The target was large ribosomal subunit protein eL19: MTDLSAQKRLAADVLDVGKNRVWFNPERQGDIADAITREDVRELVDEGAIQAKDKKGNSRGRARERQKKRAYGHQKGAGSRKGKAGARQNSKEDWESRIRAQRTKLRELRDEGTLSSSQYRDLYDKAGGGEFDSVADLERYIDANHGDA

The starting design was a 68-residue minibinder: SEEEDDRELMRFWIEKLEQYITRMMELIERLRKGEYKSEREREKIIRIIRNIIKNMERIMRAMRELAQ

Folding the sequences together gives this model.
């Protein structure tokens, strides 16, 4: 389990809400875990990876949620459908996986100092826009256009 | 508490600084040993060190702001 306590505290600060109102996109947890400063978190907020939940405080929650006569809140165990065959969206999942791999590589390069924060941001946006076919393609681009780094 | 959260955040940033310092020391050692095959590689190592310093400055600014 990845400890995101620092990121949650930073997000609460950036969003100006309590930590219990911070939502992390579960598909972006790697990006979120790599955030170090408020500026990193602000970028994730701008991208929608981190959001403030709109908690309607006067939704009468404490007064009305007990009145569900159909109290079938019995959670159903998640299906144990590992290895679900016939993934009709494997091409979309492949594209998203390739983008995530590229962004993971960019974070490594920033953390090791190969990229400055501004170079990282520029390349991060290009990767999300589909400009690179693979991590190898991204690395070739970096060598050609940021080769002295 | 809020004070405990601040201490945890400060500790998190200190750990990141330690990681950067370790990486920078590794790069300096490569320069000292001449572990590069060209002037271009040497300049790349120096640029990486500069970027690490800039990233460390970002963290130190964040730590200063929290202390205010």
């Amino acid at each position: 389990m990845t400890d995101l306590s620092a990121q949650k505290r930073l997000a609460a600060d950036v969003l100006d809400v309590g930590k219990n109102r911070v939502w992390f996109n579960p598909e972006r947890q790697g990006d979120i875990a790599d955030a170090i400063t408020r500026e990193d978190v602000r970028e994730l907020v701008d991208e929608g990876a981190i959001q403030a939940k709109d908690k309607k405080g006067n939704s009468r929650g404490r007064a009305r949620e007990r009145q569900k006569k159909r109290a079938y809140g019995h959670q159903k165990g998640a299906g144990s459908r590992k290895g679900k065959a016939g993934a009709r969206q494997n091409s979309k999942e492949d594209w998203e996986s390739r983008i995530r791999a590229q962004r993971t590589k960019l974070r490594e390069l920033r953390d090791e100092g190969t990229l400055s924060s501004s170079q990282y941001r520029d390349l991060y946006d290009k990767a999300g826009g589909g400009e690179f076919d693979s991590v190898a393609d991204l690395e070739r681009y970096i060598d050609a256009n940021h080769g002295d780094a | 508490s809020e004070e405990e959260d601040d201490r945890e955040l400060m500790r998190f940033w200190i750990e990141k600084l330690e990681q950067y310092i370790t990486r920078m020391m590794e790069l300096i050692e490569r320069l000292r040993k001449g572990e590069y095959k060209s002037e271009r590689e040497r300049e790349k190592i120096i640029r990486i060190i500069r970027n690490i310093i800039k990233n460390m400055e970002r963290i130190m600014r964040a730590m200063r702001e929290l202390a205010q």

All structures here were computer models, and every effect on binding was predicted from them rather than measured.

The first mutant of the binder, Lys16Val+Glu43Lys+Leu66His, was predicted to bind far more weakly than the starting design, which served as the reference. Binder Lys16 had rested against target Ile36, Leu66 had grazed target Arg9 and Arg38, and Glu43 had no regular partner. A short valine may not have reached as far as the lysine, but the mutant could not be placed reliably, so the cause stayed open.

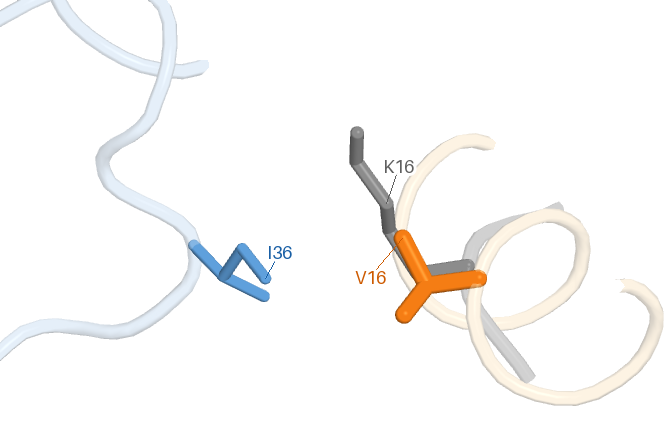
Lys16Val is overlaid on the reference pose near target Ile36, with the old side chain gray, the new one orange and target residues blue. Only one of the repeated predictions is pictured each time, with dashes for its possible hydrogen bonds; the discussion ignores those that don't recur across predictions.

Phe12Leu+Arg23Glu was also expected to reduce affinity sharply. In the binder's first helix, Phe12 had lain against target Ala6 and Ile36, while Arg23 made no lasting contact. Leucine kept the hydrophobic character but gave up the broad ring, and no dependable binding mode emerged.

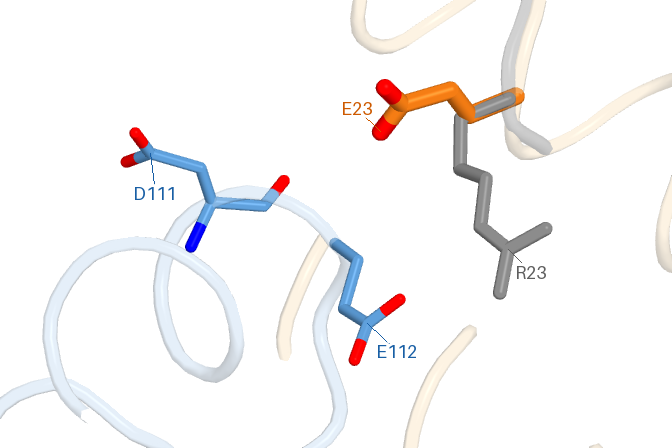
Arg23Glu is overlaid on the reference pose, with target Asp111 and Glu112.

The calculation strongly disfavored Phe12Leu+Arg23Val as well, again leaving its position uncertain. An acidic and a hydrophobic residue at binder position 23 had now fared alike. That cast suspicion on the shared Phe12Leu, although both mutants had also lost the arginine.

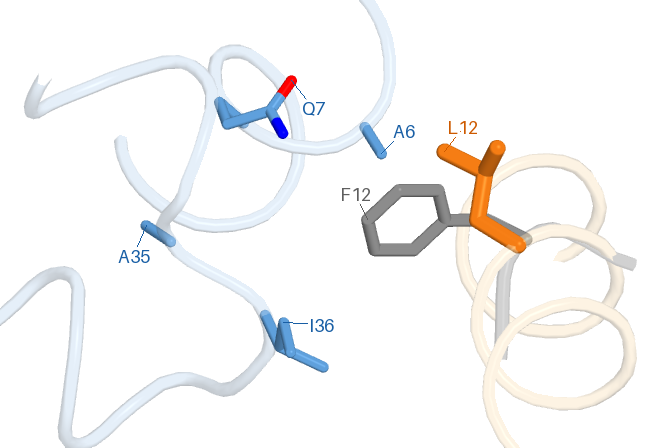
Phe12Leu is overlaid on the reference pose among target Ala6, Gln7, Ala35 and Ile36.

Arg47Asn+Ile48Gln+Asn55Leu left predicted affinity about the same, and the reference was kept. These positions on the binder's second helix had made no consistent contact. Now Asn47 brushed target Gly113, Gln48 lay against that glycine and hydrogen-bonded to target Thr114, and Leu55 met target Arg110. Binder Tyr20 and Arg23 also gained hydrogen bonds. The contacts did not explain why so much new interface brought no benefit.

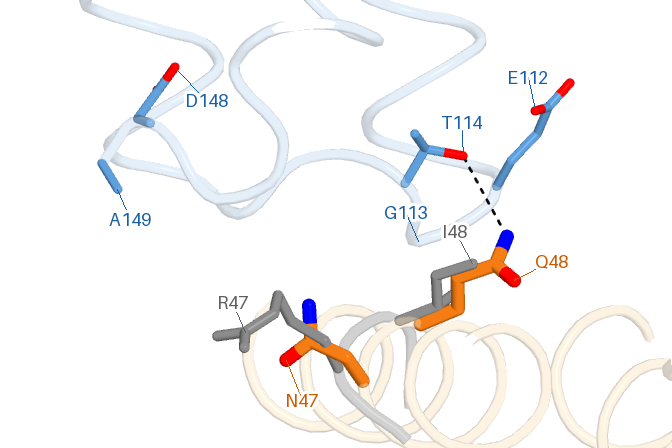
Ile48Gln and Arg47Asn appear with target Glu112, Gly113 and Thr114.

Glu43Gln+Asn55Tyr+Glu65Ser was predicted to bind much more weakly. Of the replaced binder residues, only Glu65 had a steady partner, forming a salt bridge with target Arg38. A short, neutral serine could not supply that charge pairing, but without a trustworthy model of the complex, the bulky new tyrosine was also a suspect.

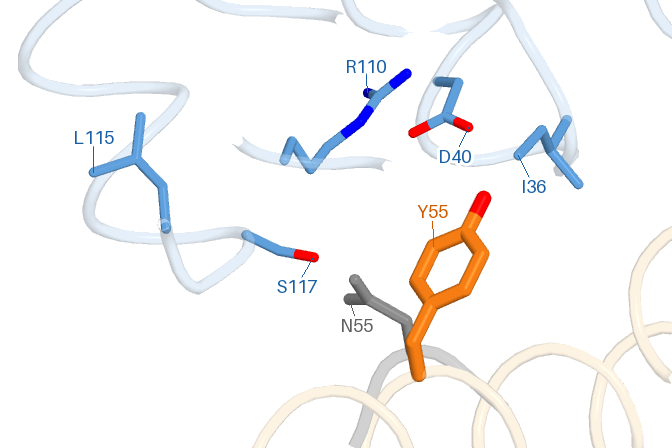
Asn55Tyr is overlaid on the reference pose, with target Ile36, Asp40 and Arg110.

Arg47Met+Ile48Gln+Asn55Arg+Leu66Val was disfavored by the calculation. Among these binder positions, only Leu66 had been in even light contact, with target Arg9 and Arg38. The mutant had no well-defined placement, and the old contacts offered little explanation.

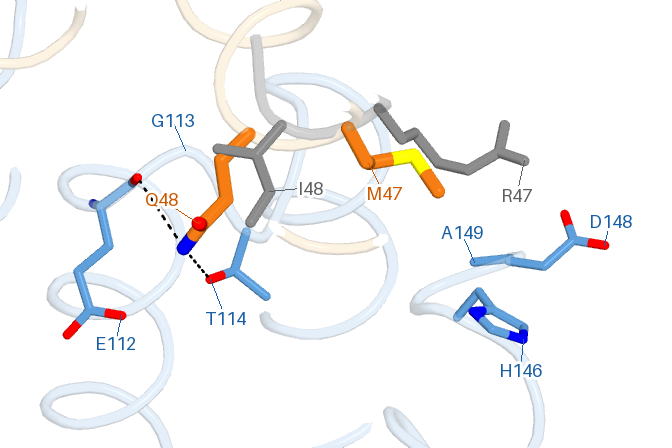
Ile48Gln and Arg47Met are shown with target Glu112, Gly113, Thr114 and His146.

A large drop in affinity was predicted for Glu2Asp+Asp6Gln+Tyr20Arg+Asn55Leu. Binder Asp6 had formed a salt bridge with target Arg9, and binder Tyr20 had skimmed target Ile36. Neutralizing the aspartate plausibly hurt, though the accompanying changes and an unresolved binding mode prevented a firm assignment.

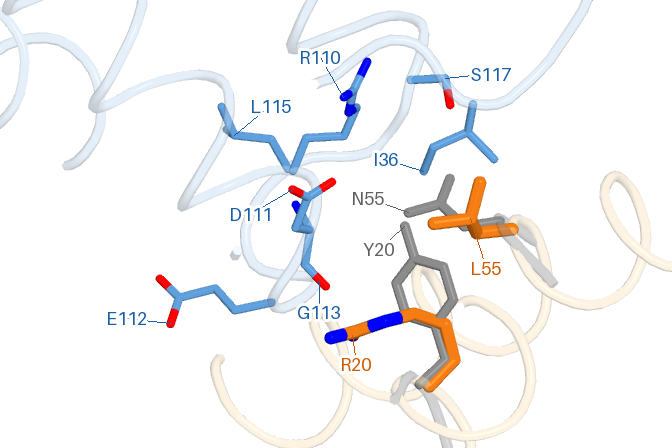
Asn55Leu and Tyr20Arg are overlaid on the reference pose, with target Ile36, Arg110 and Asp111.

Glu2Arg+Leu9Lys+Phe12Met+Lys16Leu was heavily disfavored by the calculation. Binder Leu9, Phe12 and Lys16 had lined one face of the first helix, covering target Leu10, Ala6 and Ile36. Putting a charge beside the target leucine while removing the aromatic ring may have spoiled that nonpolar fit. No convincing complex was found.

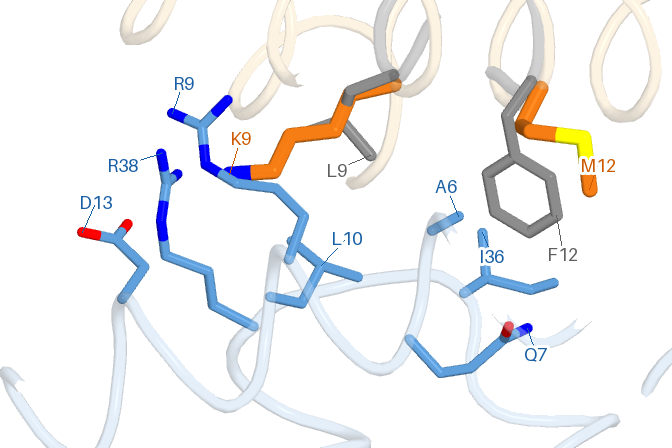
Phe12Met and Leu9Lys are overlaid on the reference pose, with target Ala6, Arg9, Leu10 and Ile36.

Leu9Asp+Arg40Asn+Arg58Thr+Ile59Leu was expected to reduce affinity greatly, and its placement was unreliable. Once more, a charged residue replaced the binder leucine facing target Leu10. Binder Arg58 had also hydrogen-bonded to target Thr37 and paired with target Asp40, while binder Ile59 had leaned on target Ile36. Any of these disturbances could have mattered.

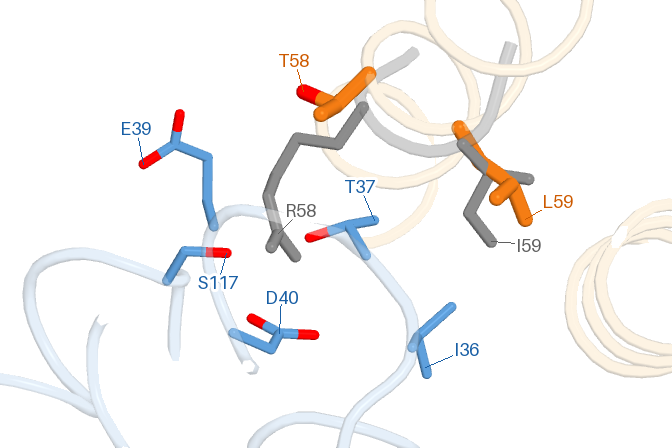
Arg58Thr and Ile59Leu are overlaid on the reference pose near target Ile36, Thr37, Glu39 and Asp40.

Asp6Glu+Phe12Met+Arg47His was predicted to bind far more weakly, with no clear docking position. Binder position 6 kept the charge that had attracted target Arg9, and position 47 had lacked a stable partner. Every mutant without binder Phe12 had now fared badly, suggesting that target Ala6 and Ile36 suited a flat ring, although that change was never made alone.

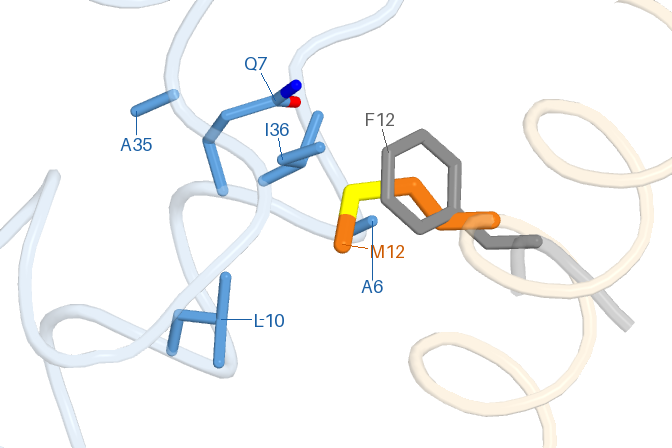
Phe12Met is shown among target Ala6, Gln7, Leu10, Ala35 and Ile36.

The calculation disfavored Arg47Met+Ile53Arg+Asn55Arg+Leu66Val. Apart from the faint contact of binder Leu66 with target Arg9 and Arg38, the replaced residues had not steadily engaged the target. The mutant's own interface was too uncertain to account for the loss.

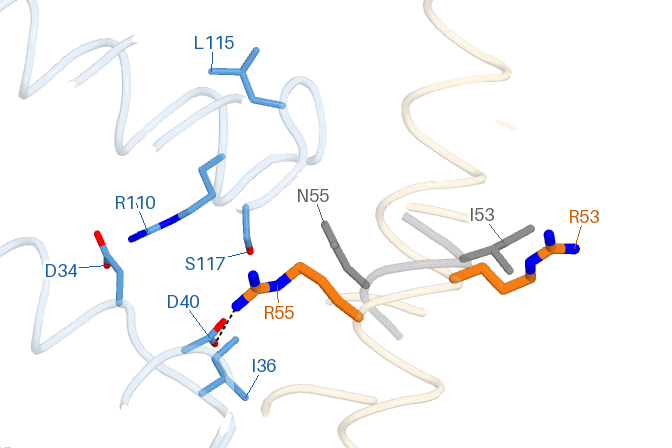
Asn55Arg and Ile53Arg appear with target Asp34, Ile36, Asp40 and Arg110.

Arg47Ile+Ile48Gln+Lys54Tyr was predicted to bind more tightly and became the reference. The binder shifted, bringing its Ile47 onto target Gly113 and its Tyr54 onto target Ser117. Binder Gln48 lay along target Asp111 to Gly113 and hydrogen-bonded to the backbone of Glu112. The binder's unchanged Asn51 found the backbone of target Arg110 and Leu115, while its Glu65 lost the salt bridge to target Arg38. Amide side chains suit exposed backbone, which may have helped. Yet Ile48Gln had appeared earlier without a gain, so the credit belonged to the combination.

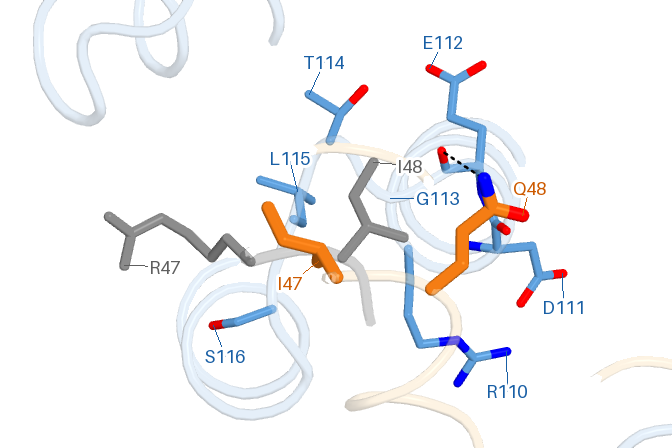
Ile48Gln and Arg47Ile are shown with the target segment from Arg110 to Ser116.

Against this new reference, Asp6Gln+Lys44His+Tyr54Ser was expected to reduce affinity. Binder position 6 gave up its salt bridge with target Arg9, position 44 lost its hold on target Gly113 and Thr114, and the small Ser54 scarcely reached target Ser117. Binder Ile47 and Gln48 lost contacts too. New interactions, including a salt bridge from binder Asp5 to target Arg9, apparently did not compensate.

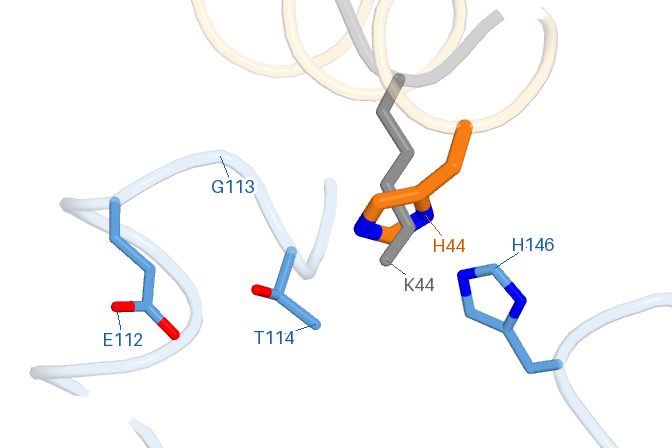
Lys44His appears with target Glu112, Gly113, Thr114 and His146.

Glu2Arg+Asn51Ile+Ile53Glu+Asn55Arg was favored by the calculation and was carried forward as the reference. Binder Asn51 had hydrogen-bonded to target Arg110, Leu115 and Ser117. In the mutant the binder moved, leaving the region around target Gly113, and its Ile51 settled against target Trp95. Binder Arg55 hydrogen-bonded to the backbone of target Gly128, whereas Arg2 only grazed target Arg9 and Glu53 had no regular partner.

Covering a tryptophan with a hydrophobic side chain was a plausible source of the gain, but it was not isolated. Asn55Arg had already appeared in two disfavored mutants, so any benefit from it probably depended on its surroundings.

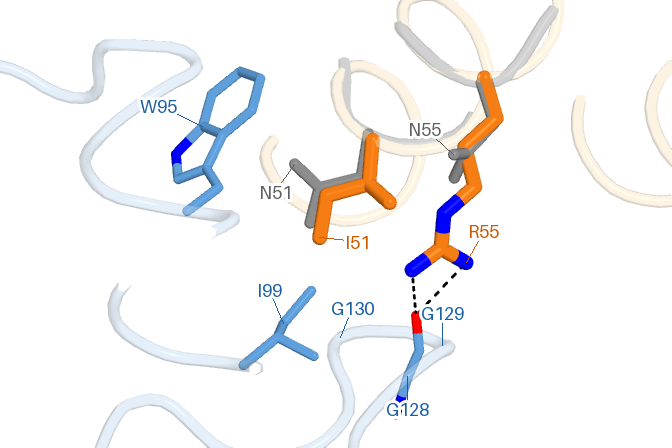
Asn51Ile and Asn55Arg are shown with target Trp95, Ile99 and Gly128, the previous binder overlaid on the new pose.

Lys44Arg+Tyr54Lys was predicted to bind much more weakly. In the reference, binder Lys44 now paired with target Asp137, and binder Tyr54 lay across target Lys92 and Glu96, hydrogen-bonding to the latter. The mutant sat differently, with Arg44 just reaching target Asn145 and His146, and Lys54 against target Glu112. Binder Arg58 lost its bonds to target Thr37 and Glu39. One or both of the replaced residues therefore seemed to help hold the second helix in place.

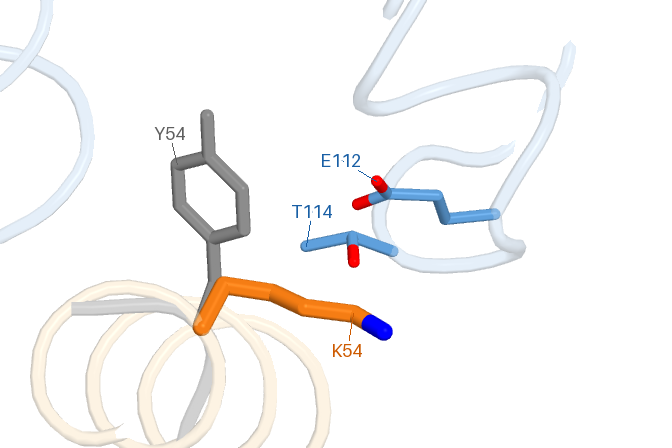
Tyr54Lys is shown with target Glu112 and Thr114, the previous binder overlaid on the new pose.

Lower affinity was also expected for Lys44Glu+Ile47Met+Ile51Asn+Tyr54Glu. Reversing the charge at binder position 44 exchanged the salt bridge with target Asp137 for a likely repulsion near target Asp133. Binder Asn51 still touched target Trp95 but offered it a polar amide, and Met47 made only marginal contact with target Arg98. Binder Glu54 did form a salt bridge with target Lys92, yet the binder shifted and its Arg58 again let go of target Thr37 and Glu39.

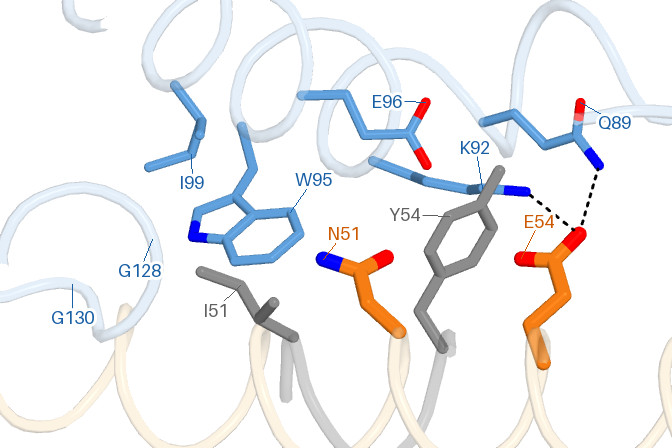
Tyr54Glu and Ile51Asn appear with target Lys92, Trp95 and Glu96.

Arg2Leu+Arg50Lys was disfavored by the calculation. Binder Arg2 and Arg50 had only brushed target Arg9 and Trp95, respectively. Neither replacement kept a steady contact and the binder changed position, but such faint interactions did not readily explain the result.

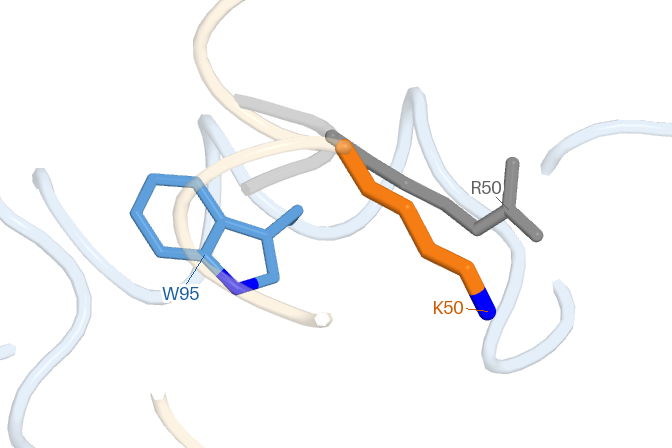
Arg50Lys is shown with target Trp95.

Tyr20Asn+Arg50Glu was expected to enhance affinity and became the reference. Binder Asn20 retained little of the tyrosine's packing against target Ile36, while binder Arg55 gained contact with that isoleucine. Binder Glu50 lightly touched target Ser91 and, like the arginine before it, Trp95. Meanwhile, binder Asp5 lost its packing against target Arg9, and binder Arg58 its hydrogen bond to target Thr37. The smaller residue at position 20 may have made room for Arg55, but the contacts gave no clear explanation.

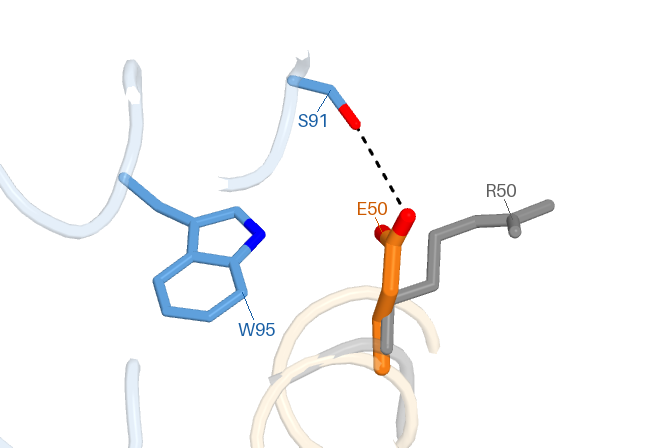
Arg50Glu is shown with target Ser91 and Trp95.

Lys16Thr+Ile51Val was predicted to bind more weakly. Binder Thr16 still met target Ile36, and binder Val51 touched target Trp95 and Gly129. Binder Leu9 even gained contact with target Ala6, and Arg58 recovered its bond to target Thr37. The contacts alone did not explain the loss, though the shorter side chains may have covered their hydrophobic partners less fully.

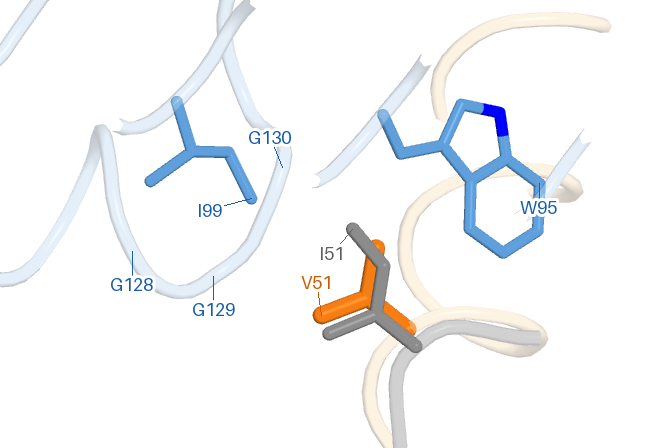
Ile51Val appears with target Trp95, Ile99 and Gly128 to Gly130.

The best design was thus the reference that Tyr20Asn+Arg50Glu produced, which also carried Arg47Ile+Ile48Gln+Lys54Tyr and Glu2Arg+Asn51Ile+Ile53Glu+Asn55Arg. It was predicted to bind far more tightly than the starting design, and its interface was modelled with confidence.

Its sequence was: SREEDDRELMRFWIEKLEQNITRMMELIERLRKGEYKSEREREKIIIQIEIIEYRMERIMRAMRELAQ

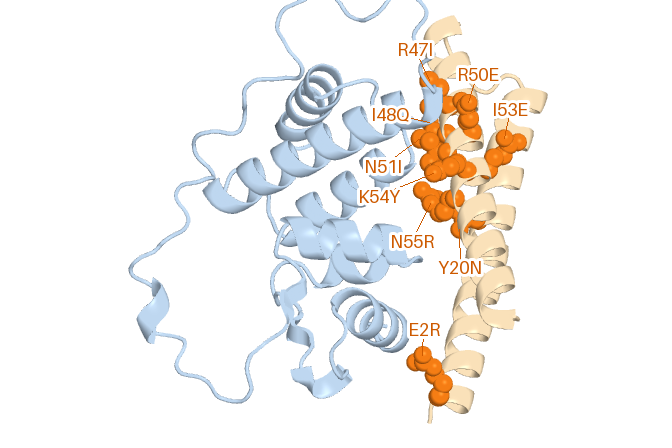
The whole final complex is shown with the target pale blue, the binder pale orange and side chains that differ from the start as orange spheres.

Taken together, the predictions favored a binder that surrounded target Ile36 and also reached target Trp95. On the binder's first helix, that meant a hydrophobic Leu9 against target Leu10, an aromatic Phe12 over target Ala6 and Ile36, and a long Lys16 beside the same isoleucine, whose backbone hydrogen-bonded to binder Trp13. Acidic residues at binder positions 5 and 6 paired with target Lys19 and Arg9.

On the second helix, the favored design placed a hydrophobic Ile51 on target Trp95 and an aromatic Tyr54 across target Lys92 and Trp95. Binder Arg55 and Ile59 added cover to target Ile36, with the arginine also bonding to the backbone of target Gly128, while binder Gln48 lay against the target loop at Gly130 and Glu131. The binder's basic Lys44 and Arg58 answered target Asp137 and Glu39.

The calculation disfavored mutants that removed the binder's rings at positions 12 or 54, put a charge at 9, altered Asp6, shortened residues 16 or 58, or replaced Ile51 with something smaller or polar. It also disfavored every mutant that replaced Lys44, even with arginine. Because changes always came in groups, these preferences remained inferences, and extra contacts alone were no guarantee of tighter predicted binding.